Our target is the epsilon subunit of DNA polymerase III from Erwiniaceae, or possibly one domain of it. The site we are looking at is a largely hydrophobic patch of helices, bordered by loops with polar side chains.

Here is the target: MISSVATCRAKKWVEKQMVIIDTETTGLGDDAEIIEVAALRCDGKIMLNTLVKPLKPIPVSATAIHGITNEMIANAPSWPEVIGQLILAAGSDDFLAYNSAFDARLIKQTTYEHYGVISVLFERFHERHCCVMDAYAMYRGIKKGDGYKKHKLIDAAEHEGVVIEGSAHRALSDCLLTLELIKVMAKGDGHE

And here is our starting minibinder, 64 residues long: MLEEKKKEARREFRKYLSDNGVDPDDIDKDKEFLAYLFDFMEERKGRYTGVELFLILDYLLKNV

Predicted complex (target, then binder):
């Protein structure tokens, strides 16, 4: 069962050479910070892939998920050194991410922690994103409540038979998995 | 230092826009404008630290 809306979106994302972003963080809450970010263009070009030194130590629980330790980020660039590169790498279109509201929020709150103000450049950036998870939910077409069942990235990759070398929960590896899901959706059967 | 880099970048960006047939005094700050800004800065990003890059991008967006 194939959503033609999802296929149309995925084709457009590839055609426009849009950029996928993924982040790893110190947690999920209001005090979390970005500690890794990757940007991958839909043609496969790596636009950015870097660790980020947070203001606060990485808790053990976060390290248990992504494997990033305080030792690994001790000499990494700070967020002020990275955000301009990220914005430039993402380009003038909306950025793509798997569950993009999370990445948008983490980008906003990490930036606010360092600058204390919200610039016009930053408002433009964090407000405009397209969620690959939502498109994939439509693609799978399993109804749940008023919408479609959402699928975790790793479960979606397993279902579609996508295998990428590298560690799950690392930013570039998750960008690569997300790109493969976009390609699956773009191929579609033309249903819907 | 930073302020002088901002002023120089602004002069160069205005010329860049003019060279591409865009009037820098009469431009909507839409997606096409952002594409010009990002192309301009991509060509010149090596001149700046990461911190400077963000601040100059923001300055040019505000003060074309």
């Amino acid at each position: 069962m194939i959503s033609s809306v999802a296929t149309c979106r995925a084709k457009k994302w590839v055609e426009k050479q849009m950029v996928i972003i993924d982040t790893e963080t110190t947690g999920l809450g209001d005090d979390a910070e970005i500690i890794e970010v990757a940007a991958l263009r839909c043609d496969g070009k790596i636009m950015l892939n870097t660790l980020v030194k947070p203001l606060k130590p990485i808790p053990v629980s976060a390290t248990a998920i992504h494997g990033i330790t305080n030792e690994m980020i001790a000499n990494a660039p700070s967020w002020p050194e990275v955000i301009g590169q990220l914005i430039l790498a993402a380009g003038s279109d909306d950025f793509l991410a798997y569950n993009s509201a999370f990445d948008a929020r983490l980008i906003k709150q990490t930036t606010y922690e360092h600058y204390g103000v919200i610039s016009v450049l930053f408002e433009r950036f964090h407000e405009r994103h397209c969620c690959v998870m939502d498109a994939y939910a439509m693609y799978r077409g399993i109804k749940k409540g008023d919408g479609y069942k959402k699928h975790k990235l790793i479960d979606a990759a397993e279902h579609e038979g996508v295998v990428i070398e590298g560690s799950a929960h690392r930013a570039l590896s998750d960008c690569l998995l997300t790109l493969e899901l976009i390609k699956v959706m773009a191929k579609g059967d033309g249903h819907e | 230092m930073l302020e002088e880099k901002k002023k120089e970048a602004r002069r160069e960006f205005r010329k860049y826009l003019s060279d591409n047939g865009v009037d820098p005094d009469d431009i909507d700050k839409d997606k096409e404008f952002l594409a010009y800004l990002f192309d301009f800065m991509e060509e010149r990003k090596g001149r700046y630290t990461g911190v400077e890059l963000f601040l100059i991008l923001d300055y040019l967006l505000k003060n074309v």

The binder's second and third helices lie against target residues Gly84, Ile87, Leu88 and Leu121. Every structure and binding effect you will meet is inferred by computation, and none has been measured. Each mutant is built from, and compared with, the parent sequence, meaning the best design so far.

## Leu53Val + Lys62Glu

We begin in the binder's third helix, where Leu53 rests on the target's Gly84, Gln85 and Leu88, and Lys62 grazes its Val120. Predicted affinity holds about level, so the parent sequence stays. Valine gives up Gln85 while glutamate makes fuller contact with Val120; the effects may be small, or may cancel.

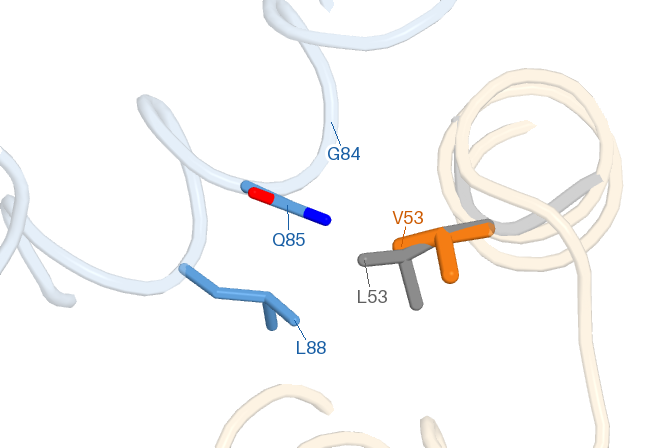
Leu53Val beside target Gly84, Gln85 and Leu88, with the old side chain gray, the new one orange and target residues blue. Dashes in these pictures mark polar contacts in a single prediction; the discussion ignores those that don't recur across predictions.

## Lys31Tyr + Glu42Gln

In the second helix, Lys31 forms a salt bridge with target Asp93 but sits near the target's positive Lys16. Glu42 brushes target Leu88. These swaps are predicted to destabilize the complex. Tyrosine hydrogen-bonds to Asp93 and reaches target Arg128, while Gln42 still brushes Leu88. Perhaps the ring compensates poorly for the salt bridge, though either swap could be responsible.

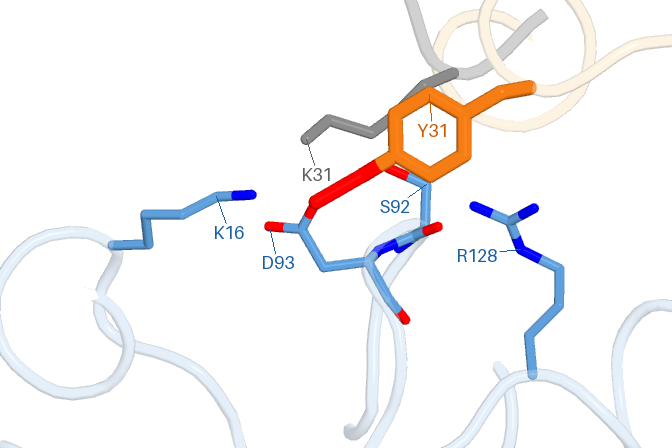
Lys31Tyr among target Lys16, Ser92, Asp93 and Arg128.

## Leu53Ser + Asp58Val

Binder Leu53 covers target Gly84 and Leu88, and binder Asp58 hydrogen-bonds to the target's Ser119 and Leu121 backbone. Predicted affinity decreases sharply. No reliable binding arrangement emerges, plausibly because hydrophobic cover and hydrogen bonds disappear together.

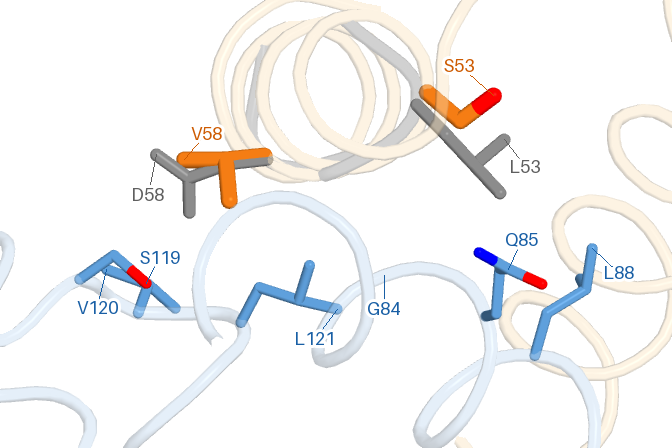
Leu53Ser + Asp58Val overlaid on the parent's pose, near target Gly84, Leu88, Ser119 and Leu121.

## Phe54Tyr + Leu61Tyr

Phe54, in the third helix, nestles among target Ile83, Gly84, Ile87, Tyr115 and Leu121. Farther along, Leu61 meets target Val120 and Leu121. Predicted affinity increases, and we carry both swaps forward. Tyr54 loses Leu121 but hydrogen-bonds to target Ser119, while Tyr61 keeps leucine's partners. The new bond may help, but we cannot separate the two contributions.

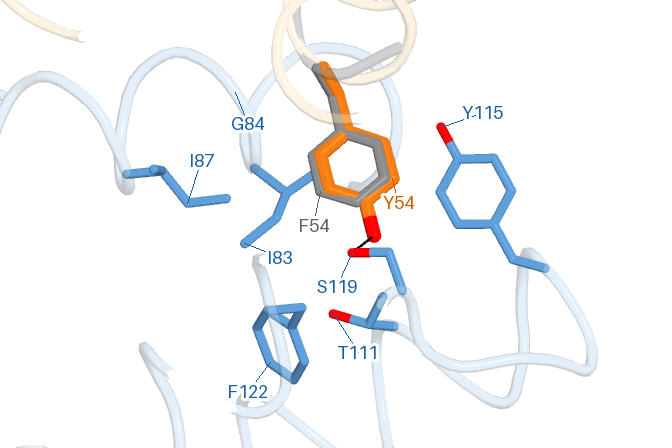
Phe54Tyr with target Ile83, Ile87, Tyr115 and Ser119.

## Lys31Gln + Phe38Ile

Back in the second helix, Lys31 pairs with target Asp93, and Phe38 spans target Ile87, Leu88, Gly91, Ser92 and Leu121. The pair of swaps is predicted to stabilize the complex, and joins the parent sequence. Glutamine hydrogen-bonds to target Asp93 and Arg128; isoleucine retains Leu88, Gly91 and Ser92. Relief of repulsion from target Lys16 could contribute, as could a better fit at position 38.

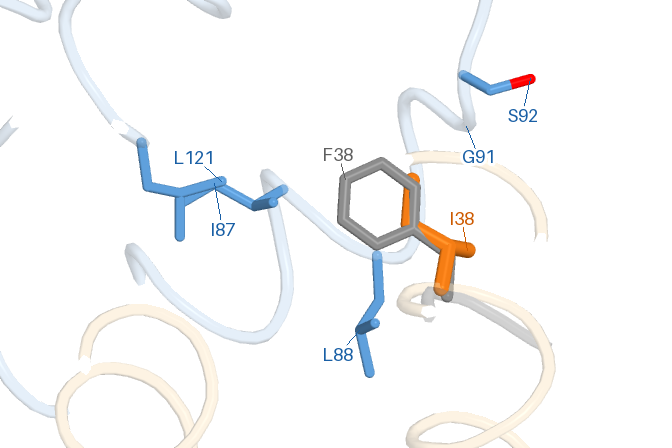
Phe38Ile against target Ile87, Leu88, Gly91, Ser92 and Leu121.

## Ile27Met

Ile27 sits in a binder loop, with no lasting target contact. Predicted affinity is essentially unchanged, and we keep isoleucine. Methionine finds no steady partner either, which probably explains the indifference.

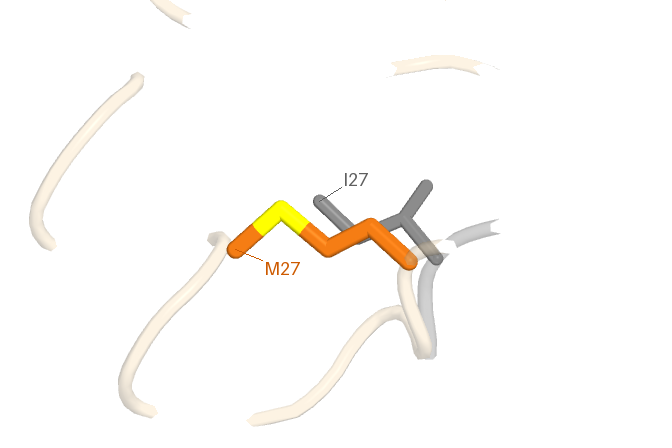
Ile27Met, with no target residue near enough to draw.

## Leu34Pro + Gly50Ala

Leu34, in the second helix, leans on target Ser92 and Arg124; Gly50, in the third, skims target Pro80 and Glu81. For this mutant, predicted affinity decreases. Alanine settles against Glu81, but proline scarcely reaches Ser92, and binder Gln31 loses target Ser92 and Asp93. Proline lacks a backbone amide hydrogen, so it may distort the helix.

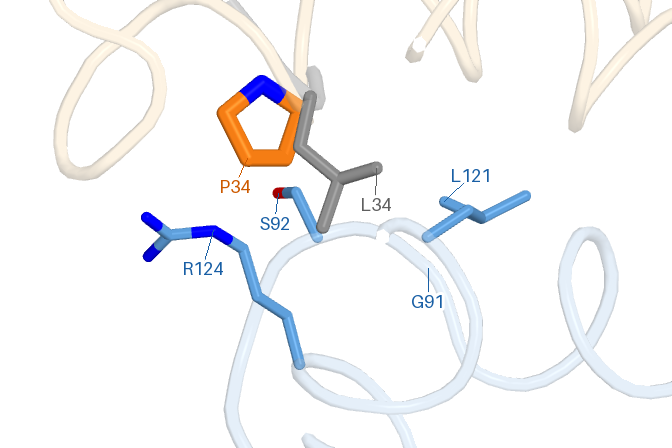
Leu34Pro near target Ser92 and Arg124.

## Ile38Val + Tyr54Phe

Binder Ile38 touches target Leu88, Gly91 and Ser92, while the hydroxyl of binder Tyr54 bonds to target Ser119. Trimming both leaves predicted affinity about where it was, and the parent sequence stands. The Ser92 contact and the hydrogen bond go, but the hydrophobic contacts remain, suggesting that the ring matters more than its hydroxyl.

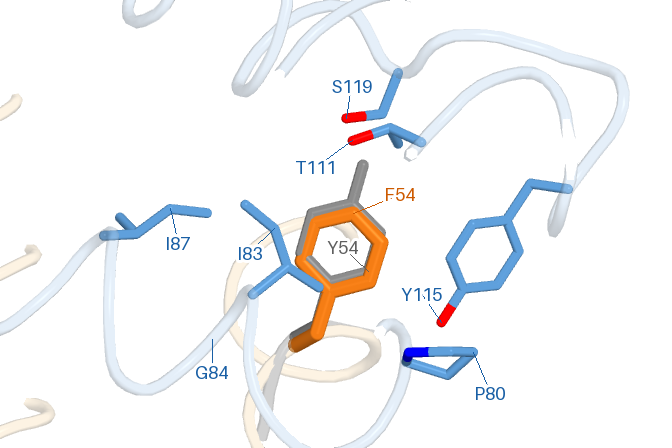
Tyr54Phe amid target Ile83, Ile87, Tyr115 and Ser119.

## Leu34Lys

Now binder Leu34, beside target Ser92 and Arg124, changes alone. The swap is predicted to destabilize the complex. Lysine bonds to the Arg124 backbone and, with binder Leu37 and Ile38, contacts target Phe125. Meanwhile binder Tyr61 loses target Val120, so the charge may pull the binder into a less favorable position.

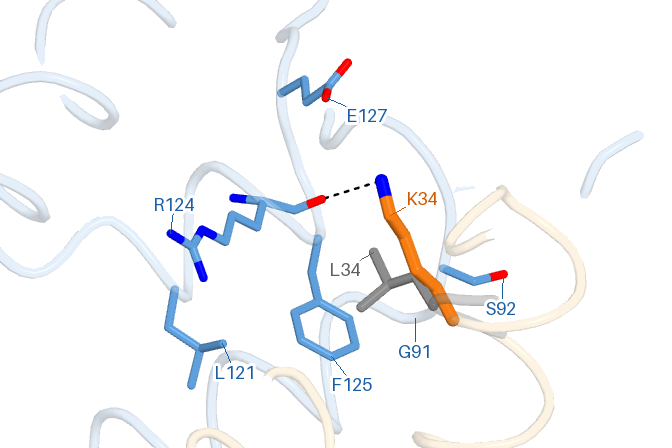
Leu34Lys with target Ser92, Arg124 and Phe125.

## Met41Phe

Met41, in the second helix, only just reaches target Leu88. With phenylalanine there, predicted affinity decreases. The ring actually makes fuller contact with Leu88, so the contacts do not explain this result.

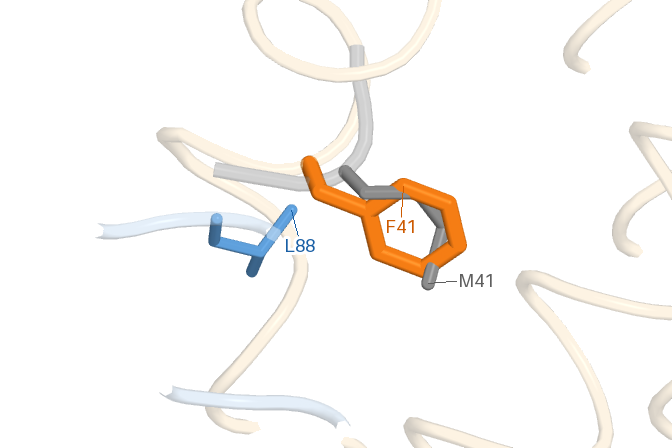
Met41Phe next to target Leu88.

## Tyr54Arg + Asp58Leu

Binder Tyr54 lies among target Ile83, Ile87 and Tyr115, and both it and binder Asp58 bond to target Ser119. We get a large decrease in predicted affinity. The binder cannot be placed with confidence, perhaps because we put charge into a hydrophobic pocket while removing a polar partner.

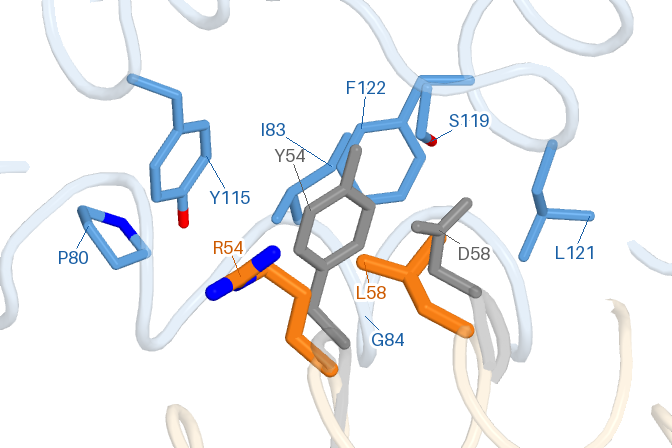
Tyr54Arg + Asp58Leu near target Ile83, Tyr115, Ser119 and Leu121.

## Leu34Ile + Val51Ala

Binder Leu34 meets target Ser92 and Arg124, and Val51, in the third helix, covers target Pro80 and Glu81. Together, the swaps are predicted to destabilize the complex. Isoleucine loses Arg124, alanine makes only glancing contacts, and binder Tyr54 leaves target Gly84. Looser packing seems to outweigh a new hydrogen bond from binder Tyr61 to Arg124.

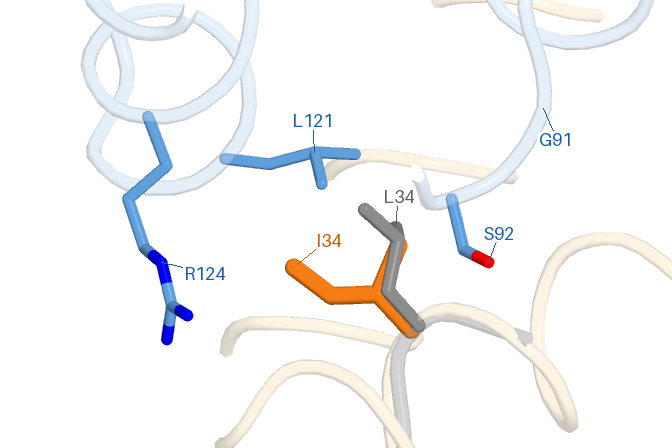
Leu34Ile beside target Ser92 and Arg124.

## Asp58Asn

Binder Asp58 hydrogen-bonds to target Ser119. With the amide in its place, predicted affinity increases, giving us a new parent sequence. Asparagine keeps the bond and also nestles against Ser119, although binder Tyr54 loses its own bond there. A neutral group may be easier to bury at this hydrophobic edge.

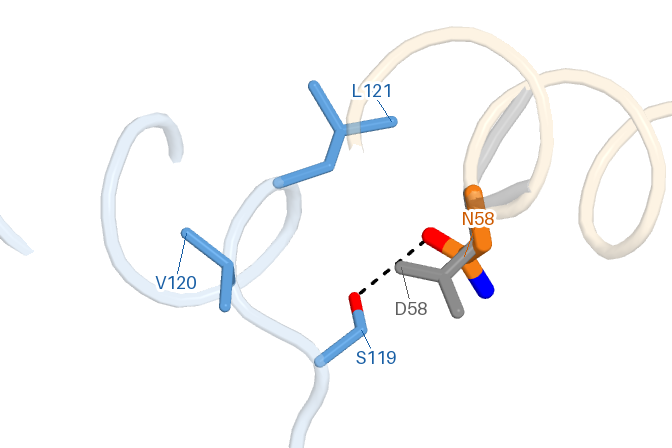
Asp58Asn with target Ser119, Val120 and Leu121.

## Ile38Gly

Binder Ile38 now rests on target Ile87, Leu88 and Gly91. Glycine is predicted to destabilize the complex severely. Only a faint Leu88 contact survives; the swap probably leaves a cavity and may loosen the helix.

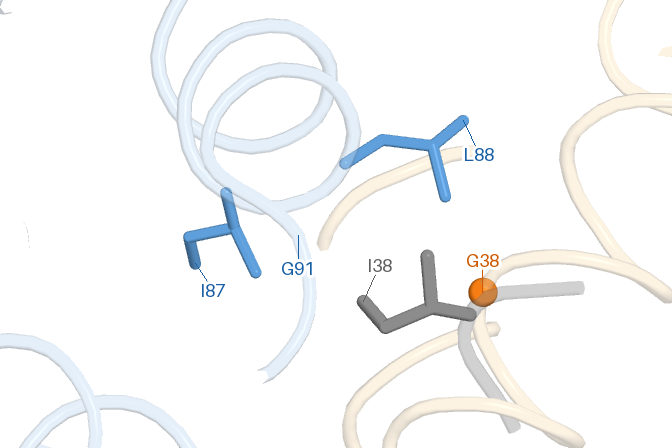
Ile38Gly opposite target Ile87, Leu88 and Gly91.

## Leu53Tyr

Binder Leu53 still lies over target Gly84, Gln85 and Leu88. Here predicted affinity decreases steeply. No trustworthy complex is modelled, and a likely reason is that the ring is too bulky for this close approach of helices.

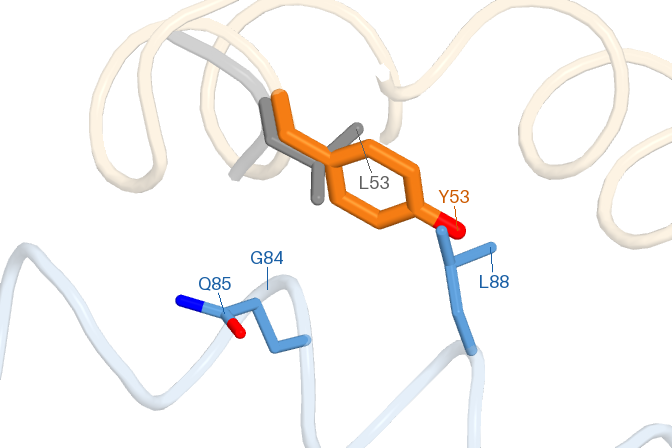
Leu53Tyr superimposed on the parent's pose, by target Gly84, Gln85 and Leu88.

## Glu42Ile + Leu57Trp

Binder Glu42 grazes target Leu88, while Leu57, in the third helix, presses against target Gly84 and Leu88. These swaps are predicted to destabilize the complex greatly. The binder's placement becomes uncertain. Crowding by tryptophan is the natural suspect, though neither swap is tested alone.

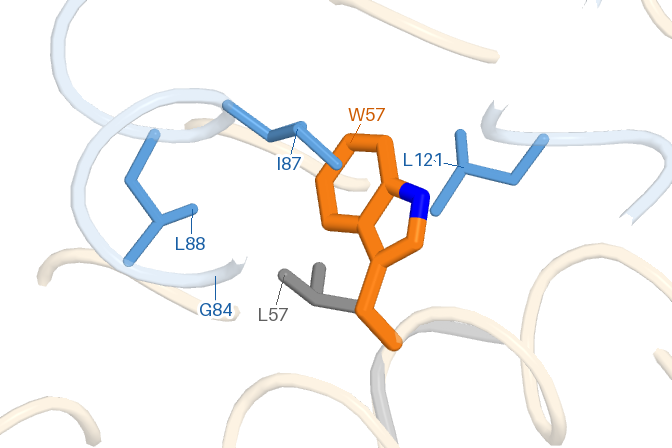
Leu57Trp overlaid on the parent's pose, near target Gly84, Ile87, Leu88 and Leu121.

## What the target asks for

The best design carries Lys31Gln + Phe38Ile + Phe54Tyr + Asp58Asn + Leu61Tyr. Its interface is modelled confidently, and its predicted affinity is far above that of our starting point.

Here is its sequence: MLEEKKKEARREFRKYLSDNGVDPDDIDKDQEFLAYLIDFMEERKGRYTGVELYLILNYLYKNV

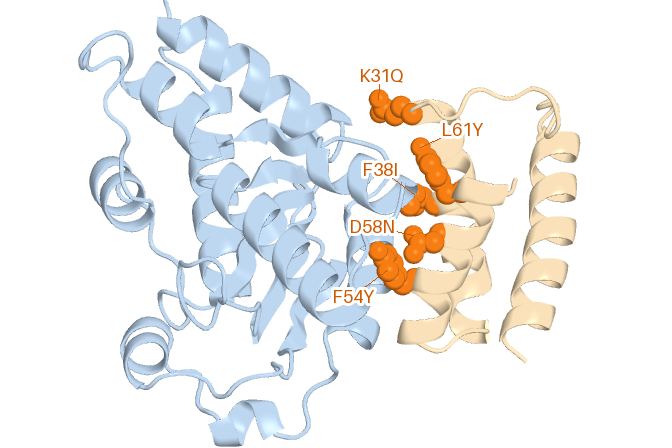
The final complex, with the target pale blue, the binder pale orange and side chains changed from the start as orange spheres.

So what do the predictions favor? At the center, they favor medium-sized aliphatic side chains at binder positions 38, 53 and 57, around target Gly84 and Leu88. Valine appears tolerated at 38 and 53. Position 54 suits an aromatic ring facing target Ile83, Ile87 and Tyr115.

Around that core, they favor leucine at binder position 34 and a neutral hydrogen-bonding amide at 58, facing target Ser119. Binder Gln31, Val51 and Tyr61 also line the rim, though their support comes only from paired swaps.

The predictions argue against glycine at 38, lysine at 34, tyrosine at 53 and phenylalanine at 41. Less directly, they warn against proline at 34, serine at 53, arginine at 54, tryptophan at 57 and hydrophobic residues at 58. On this surface, a close fit appears to count for more than added bulk.